The target is a BrnT family toxin from a Chloroflexota bacterium.

Target sequence: MSRYDWDQEKARVNLAKHGVSFEDAETVPGSGLARWAPDPLGHNDSARFVITGYSARGVLLVVVTSEHGPRPRIISARRATKREQHAYEARP

Starting minibinder sequence: MIIEEPGLRIDAYITFVQDRKLWALEVLFRGMIYHIFVDENNNVMVYSREPGGLAKKIRLSELPEDLRKKVIEVYKEVFGIEVEDQ

Predicted structure:
Amino acid sequence: MSRYDWDQEKARVNLAKHGVSFEDAETVPGSGLARWAPDPLGHNDSARFVITGYSARGVLLVVVTSEHGPRPRIISARRATKREQHAYEARP
Amino acid sequence: MIIEEPGLRIDAYITFVQDRKLWALEVLFRGMIYHIFVDENNNVMVYSREPGGLAKKIRLSELPEDLRKKVIEVYKEVFGIEVEDQ
Repeated sequence: MSRYDWDQEKARVNLAKHGVSFEDAETVPGSGLARWAPDPLGHNDSARFVITGYSARGVLLVVVTSEHGPRPRIISARRATKREQHAYEARP
Repeated sequence: MIIEEPGLRIDAYITFVQDRKLWALEVLFRGMIYHIFVDENNNVMVYSREPGGLAKKIRLSELPEDLRKKVIEVYKEVFGIEVEDQ
């Protein structure tokens, strides 16, 4: 049950570039331990979020979403860097 | 850090965007989700959404009153941050 929209061409390019499918990326925002941050490029009613969390396939992803349009959309997704993973795992 | 009470779940965490530190809450309250962020300059950002829905930016004063008081309390007790009630 998908909760996110996306451009199929962007999804194909993202998979080729980053090795990450948007189908896997969409499992991150609702995972319960995802960490959300507002993207600096976001604007008032067109917010973007950077969402870090483990996907259903067990991969730590960084997913960028947009609140533009009728439903939230995935803009890009990639694996977290080692630095980002250490920061994510260094919970107090 | 997870705080749970009847009808309320708060996940308090620290996150970073492009090296900017944010003190964040993800709140589930009466079927709504709120994302709250406070930055190093004490700027407060609040977003309200339904599960699976679009996030809408709102003011802190637009939170339900009992939730707003709890949020301010959590920032002080968990992060040591004084958040203005406006």

All structures and binding effects here are model predictions, and experiments might show otherwise.

## Design 1: F16I, F37A

Set against the starting binder, the F16I and F37A variant is predicted to bind better. Binder F16 has no lasting contact, whereas I16 rests against the target's helical R83, E84 and A87. Binder F37 spans target W36, A37, P38 and F49, while alanine reaches only P38. Less bulk may let the binder settle differently, and its R49 gains a salt bridge to target E67, but neither swap is tested alone. Both enter the template, the best design so far, on which each new design is built.

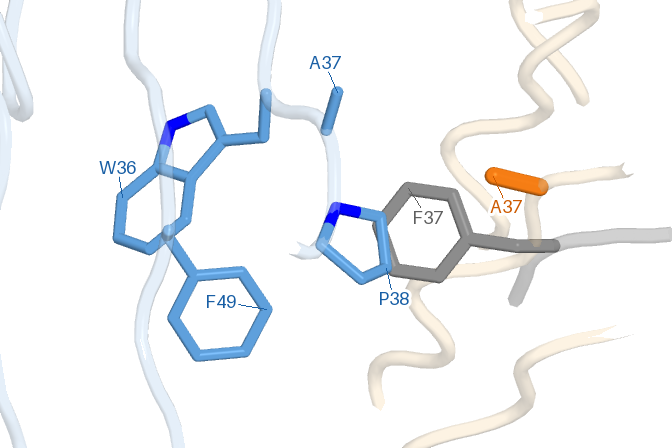
F37A beside target W36, A37, P38 and F49, with the old side chain gray, the new one orange and target residues blue. These views use one predicted model apiece and draw its polar contacts as dashes; only those that persist from model to model count as bonds in the text.

## Design 2: Y13F, I16F, H35P

With Y13F, I16F and H35P, predicted binding weakens relative to the template. Lacking a hydroxyl, binder F13 loses the hydrogen bond to the target's W36 backbone. Binder F16 gives up target E84, and P35 trades target W36 for P38. Proline also suits a strand poorly, so several causes are plausible.

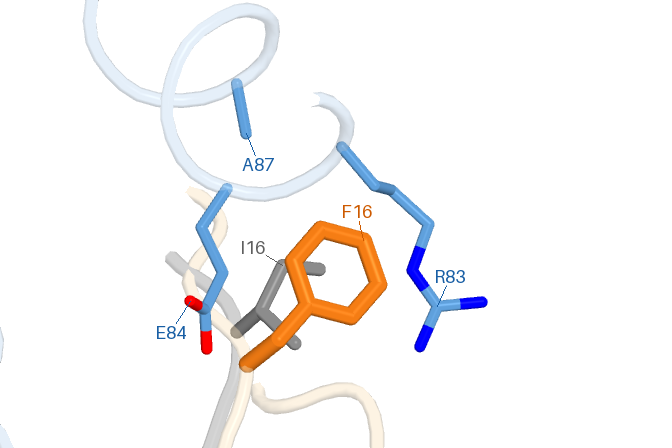
I16F with target R83, E84 and A87.

## Design 3: M1I, Q18K, R49F

M1I, Q18K and R49F together are strongly unfavorable for predicted binding. Binder I1 still meets target P92, and K18 gains a salt bridge to target D39. The new phenylalanine touches target W36, F49 and E67 but cannot pair with the E67 charge. The binder's L54–A55 loop also lets go of E67, suggesting that the arginine helps secure this edge.

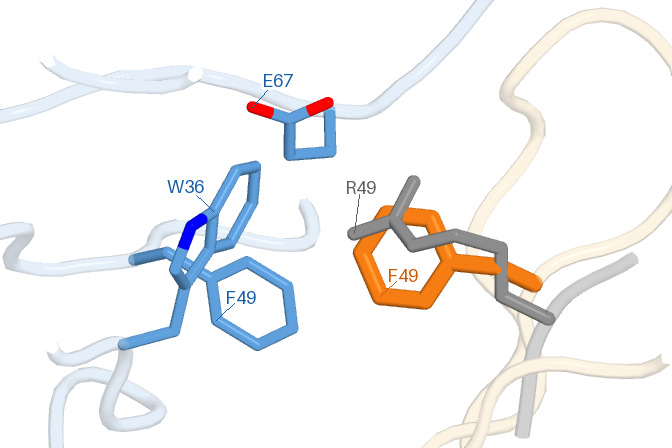
R49F with target W36, F49 and E67.

## Design 4: Y13L, H35Q

The Y13L and H35Q variant is computed to be far inferior to the template. Binder L13 still lies against target R35 but cannot hydrogen-bond to the W36 backbone. Binder Q35 keeps target F49 while exchanging W36 for P38. Both swaps remove a ring that engages W36, which may explain the drop.

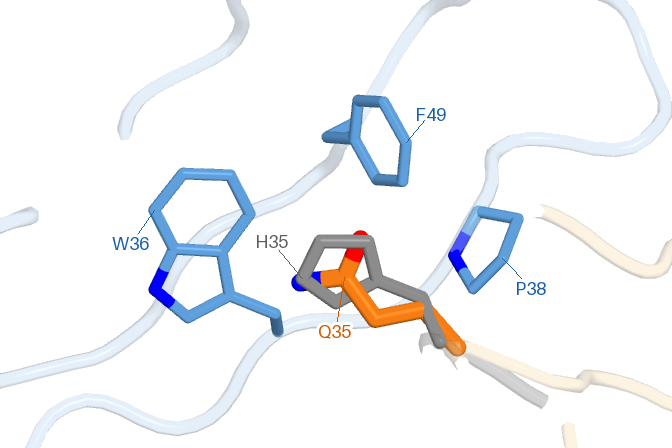
H35Q with target W36, P38 and F49.

## Design 5: I16K, H35A, L54F

For I16K, H35A and L54F, the prediction is much weaker binding. The binder cannot be placed reliably, so its new contacts are unknown. The swaps disturb three sites at once: I16 against the target helix, H35 against target W36 and F49, and L54 against target E67 and P70.

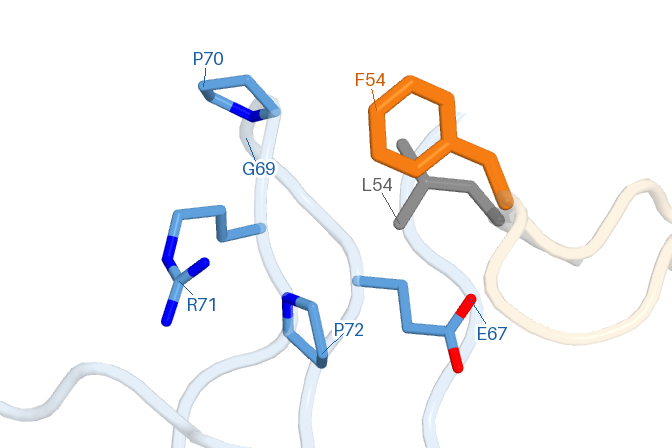
L54F, with the variant laid onto the earlier design's pose, near target E67, G69, P70, R71 and P72.

## Design 6: Y13E, I14L

Y13E with I14L is predicted to be highly unfavorable. Binder E13 forms a salt bridge with target R91, abandoning the tyrosine's contacts with R35 and the W36 backbone. Binder position 14 goes from marginal contact to none that persists. The new charge pair seems a poor substitute for what tyrosine provides.

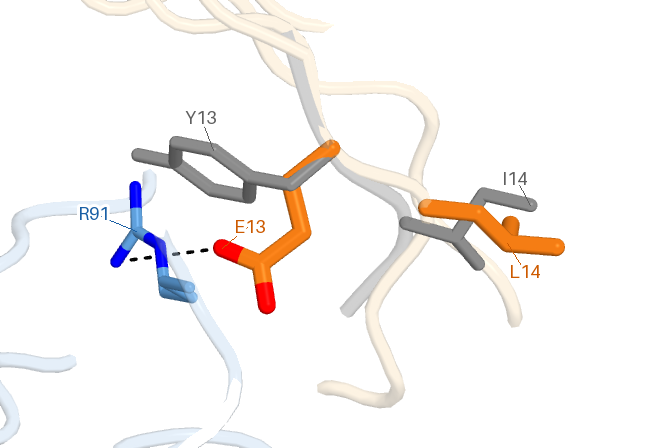
Y13E and I14L, with the old binder laid onto the new pose, near target R91.

## Design 7: I16F, E26T, H35Y

The I16F, E26T and H35Y variant is about indistinguishable from the template in predicted binding. Binder F16 loses target E84, and the short T26 only grazes target W36. Binder Y35 keeps target W36 and F49 and adds P38. Another ring appears tolerable here, although gains and losses may cancel. The template stays.

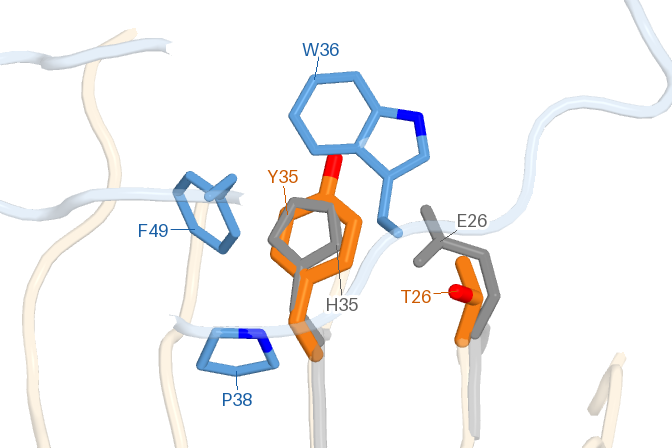
H35Y and E26T with target W36, P38 and F49.

## Design 8: R20E, H35K

With R20E and H35K, modelled binding falls far below the template's, and no dependable complex emerges. Binder R20 only brushes target P40 in the template, whereas H35 lies against target W36 and F49. A flexible, charged lysine may suit that aromatic surface badly, though the charge reversal at 20 could also matter.

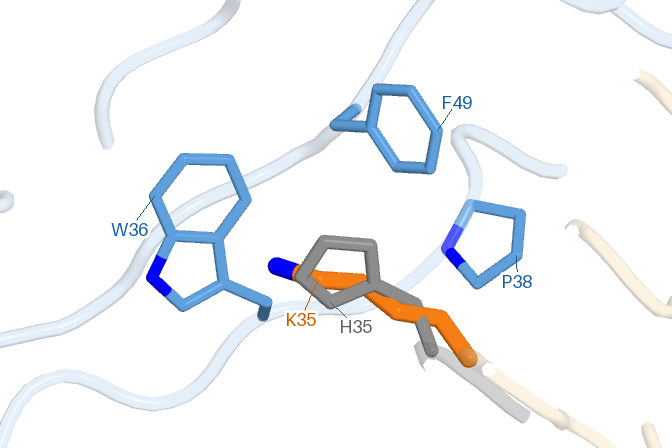
H35K with target W36, P38 and F49.

## Design 9: Y13Q, L22I, E26Q

Y13Q, L22I and E26Q are jointly unfavorable for predicted binding. Binder Q13 hydrogen-bonds to target R35 instead of the W36 backbone, which now bonds to binder Q26. Binder I22 gains contact with target P40. The contacts look reasonable and do not readily explain the loss, although the tyrosine ring is again absent.

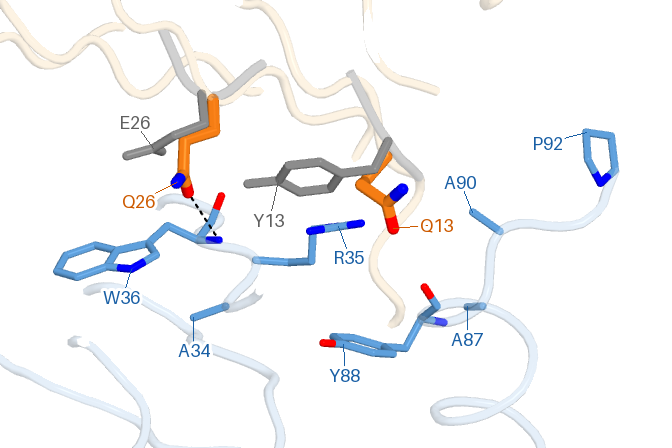
Y13Q and E26Q with target residues including R35 and W36.

## Design 10: I16K, M45E

Compared with the template, the I16K and M45E variant is expected to bind far worse. Binder K16 loses hold of the target helix, perhaps repelled by R83. Binder E45 still touches target P38 and P40, but puts a charge against nonpolar rings that methionine should suit better. The binder also moves, bringing its R9 near the like-charged target R91.

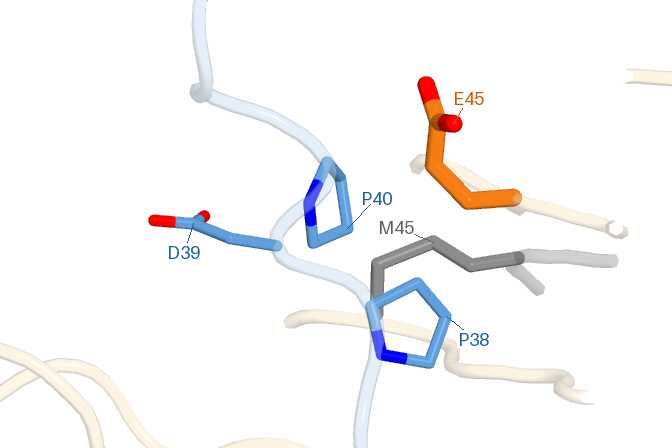
M45E with target P38, D39 and P40.

## Design 11: M1V, Y13E

For M1V with Y13E, predicted binding is greatly weakened. The shorter binder V1 no longer holds target P92. Binder E13 now forms a salt bridge with target R35 and touches R91, but lacks the bond to the W36 backbone. Again, matching a nearby arginine's charge does not appear sufficient.

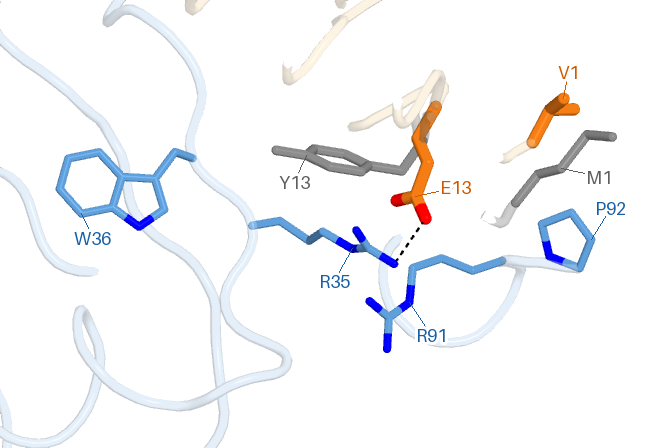
Y13E and M1V with target R35, W36, R91 and P92.

## Design 12: E26K, A37Q, Y47H

E26K, A37Q and Y47H prove strongly unfavorable in the prediction, which leaves the binder's position uncertain. In the template, binder E26 touches target W36, binder A37 meets target P38, and binder Y47 covers target P38, A47 and F49. Crowding at 37 or reduced coverage at 47 could be responsible.

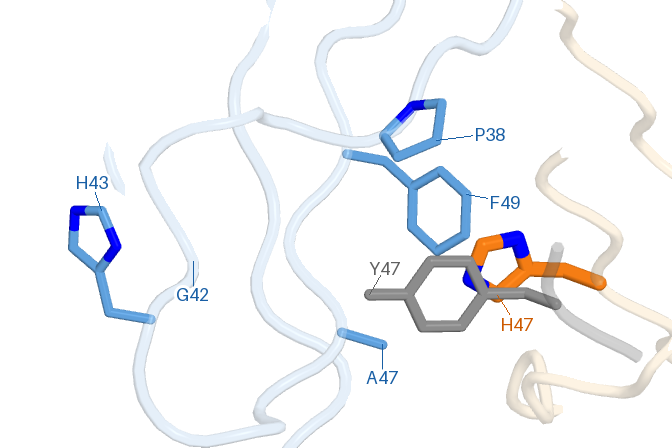
Y47H with target P38, G42, H43, A47 and F49.

## Design 13: D19T, L54K, A55L

The D19T, L54K and A55L variant is modelled as far inferior to the template, with no trustworthy docking arrangement. Threonine cannot reproduce binder D19's salt bridge to target R83. The other swaps add charge and bulk to the binder loop that rests on target F49, E67 and P70, so either site might be at fault.

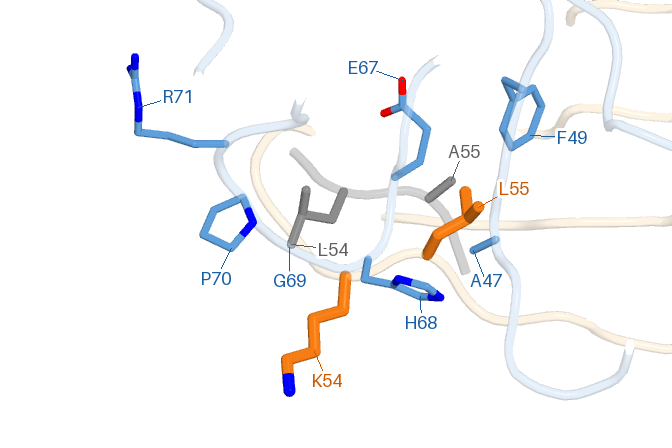
A55L and L54K with target residues including F49, E67 and P70.

## Design 14: A24F, Y47H

With A24F and Y47H, predicted binding drops sharply, and the placement is again unreliable. Binder A24 lies just within reach of target W36, where phenylalanine may not fit. Histidine at binder position 47 offers target P38, A47 and F49 a smaller, more polar ring than tyrosine. It appears in two poor designs, but never alone.

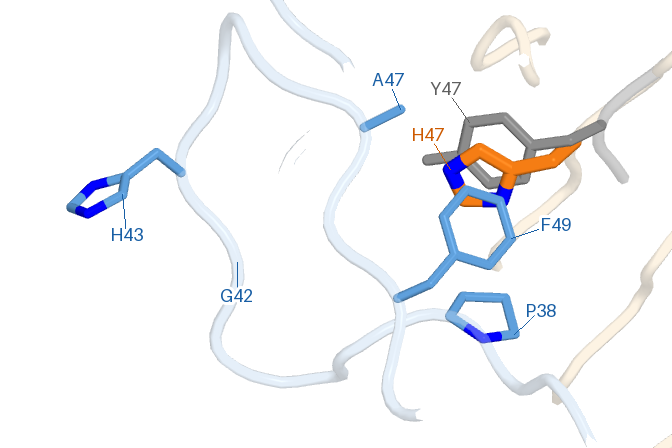
Y47H with target P38, G42, H43, A47 and F49.

## Design 15: R49L, A55I

R49L with A55I is computed to be very unfavorable for binding. Binder L49 loses the salt bridge to target E67 and finds no stable partner. Binder I55 touches target A47, F49 and E67, but its neighbor L54 comes away from E67 and P70. As in design 3, losing the arginine accompanies a loosened loop.

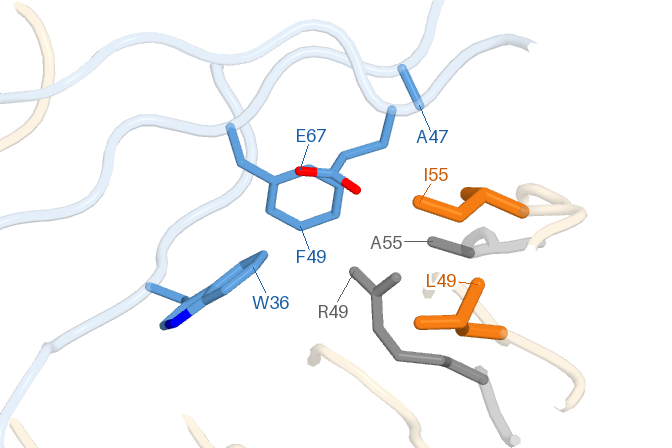
A55I and R49L with target W36, A47, F49 and E67.

## Design 16: Y13F, A37Y

Against the template, the Y13F and A37Y variant is predicted to bind much worse. Binder F13 loses the hydrogen bond to the target's W36 backbone. Binder Y37 makes one instead, and extends from target P38 to W36 and A37. However, the binder is displaced, and its H35 leaves target F49. A large side chain at 37 may act as a wedge.

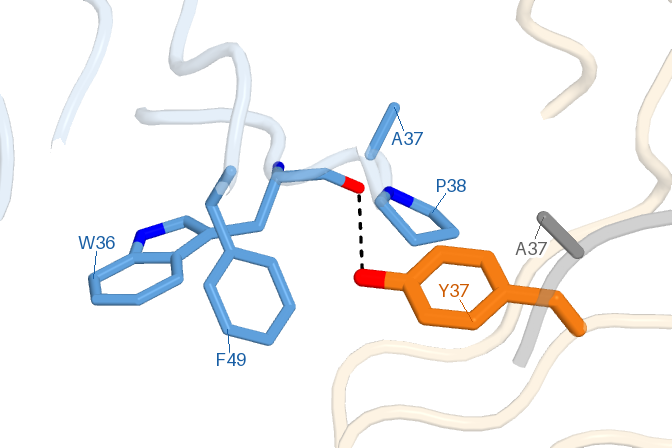
A37Y with target W36, A37, P38 and F49.

## Design 17: V17Y, A24S

With V17Y and A24S, predicted binding improves on the template. Binder V17 reaches only target V50, while tyrosine covers V50, V62 and V64, a hydrophobic strand patch suited to a broad ring. Binder Q18 also gains a backbone hydrogen bond to target E84. Binder S24 only skims target W36 and A37, so tyrosine is the likelier contributor, though not isolated. Both swaps join the template.

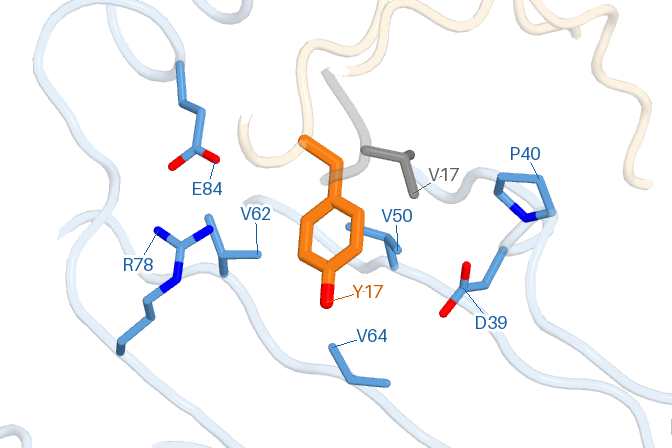
V17Y with target residues including V50, V62 and V64.

## Design 18: S24A, A37F

S24A and A37F, which restore two starting residues, are strongly unfavorable for predicted binding. Binder A24 has no lasting contact. Binder F37 regains target W36, A37 and F49 alongside P38, but the binder shifts, and its Y13 and T15 lose contact with target W36 and A37, respectively. As in design 16, extra bulk at 37 seems to cost contacts elsewhere.

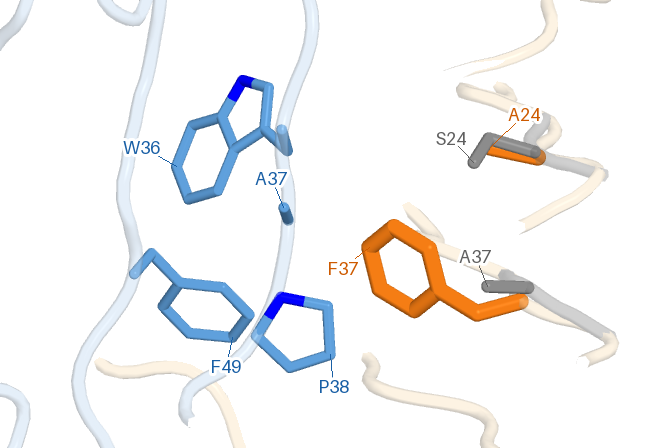
A37F and S24A, with the old binder laid onto the new pose, near target W36, A37, P38 and F49.

## Design 19: A12P, T15L, Y47W

The A12P, T15L and Y47W variant is predicted to be superior to the template. Binder position 12 remains at the fringe of target P92. Binder L15 adds target R35 and V50 to threonine's contact with A37, and W47 adds target S46 to tyrosine's P38, A47 and F49. Both larger side chains plausibly bury more nonpolar surface, though their shares cannot be separated. All three swaps are kept.

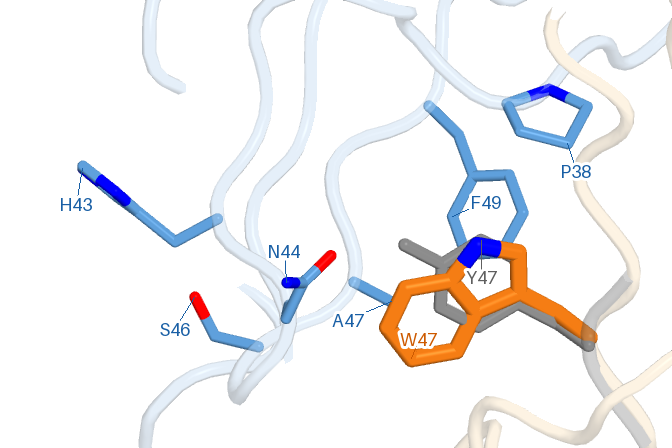
Y47W with target P38, H43, N44, S46, A47 and F49.

## What the target wants

Design 19 is the best overall, carrying A12P, T15L, F16I, V17Y, A24S, F37A and Y47W. It is predicted to bind far better than the starting binder, with a confidently modelled interface.

Final sequence: MIIEEPGLRIDPYILIYQDRKLWSLEVLFRGMIYHIAVDENNNVMVWSREPGGLAKKIRLSELPEDLRKKVIEVYKEVFGIEVEDQ

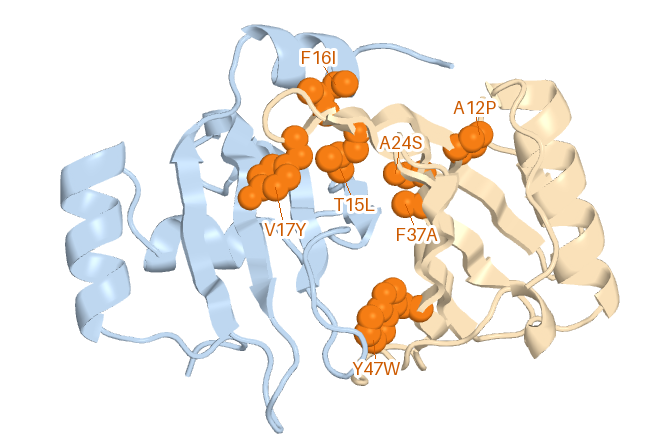
The whole final complex, with the target pale blue, the binder pale orange and side chains that differ from the start as orange spheres.

The predictions favor nonpolar coverage of the target's strands, although every swap is judged in combination. On the binder, that means leucine at 15 and tyrosine at 17 over the V50 region, methionine at 45 against target P38 and P40, and a large aromatic at 47 beside target P38 and F49. Binder position 35 suits histidine or tyrosine against target W36 and F49, while 16 suits a hydrophobic residue such as isoleucine against the target helix.

They also favor keeping specific polar links: binder Y13 to the target's W36 backbone, binder D19 to target R83, and binder R49 and the A55 backbone to target E67, with L54 alongside.

Binder positions 37 and 55, and probably 24, appear best kept small. The predictions argue against bulk there, against replacing Y13 or R49, against histidine at 47, and against lysine at 16 or 35 and glutamate at 45. A new salt bridge or a broader contact seems worthwhile only when the rest of the interface stays in place.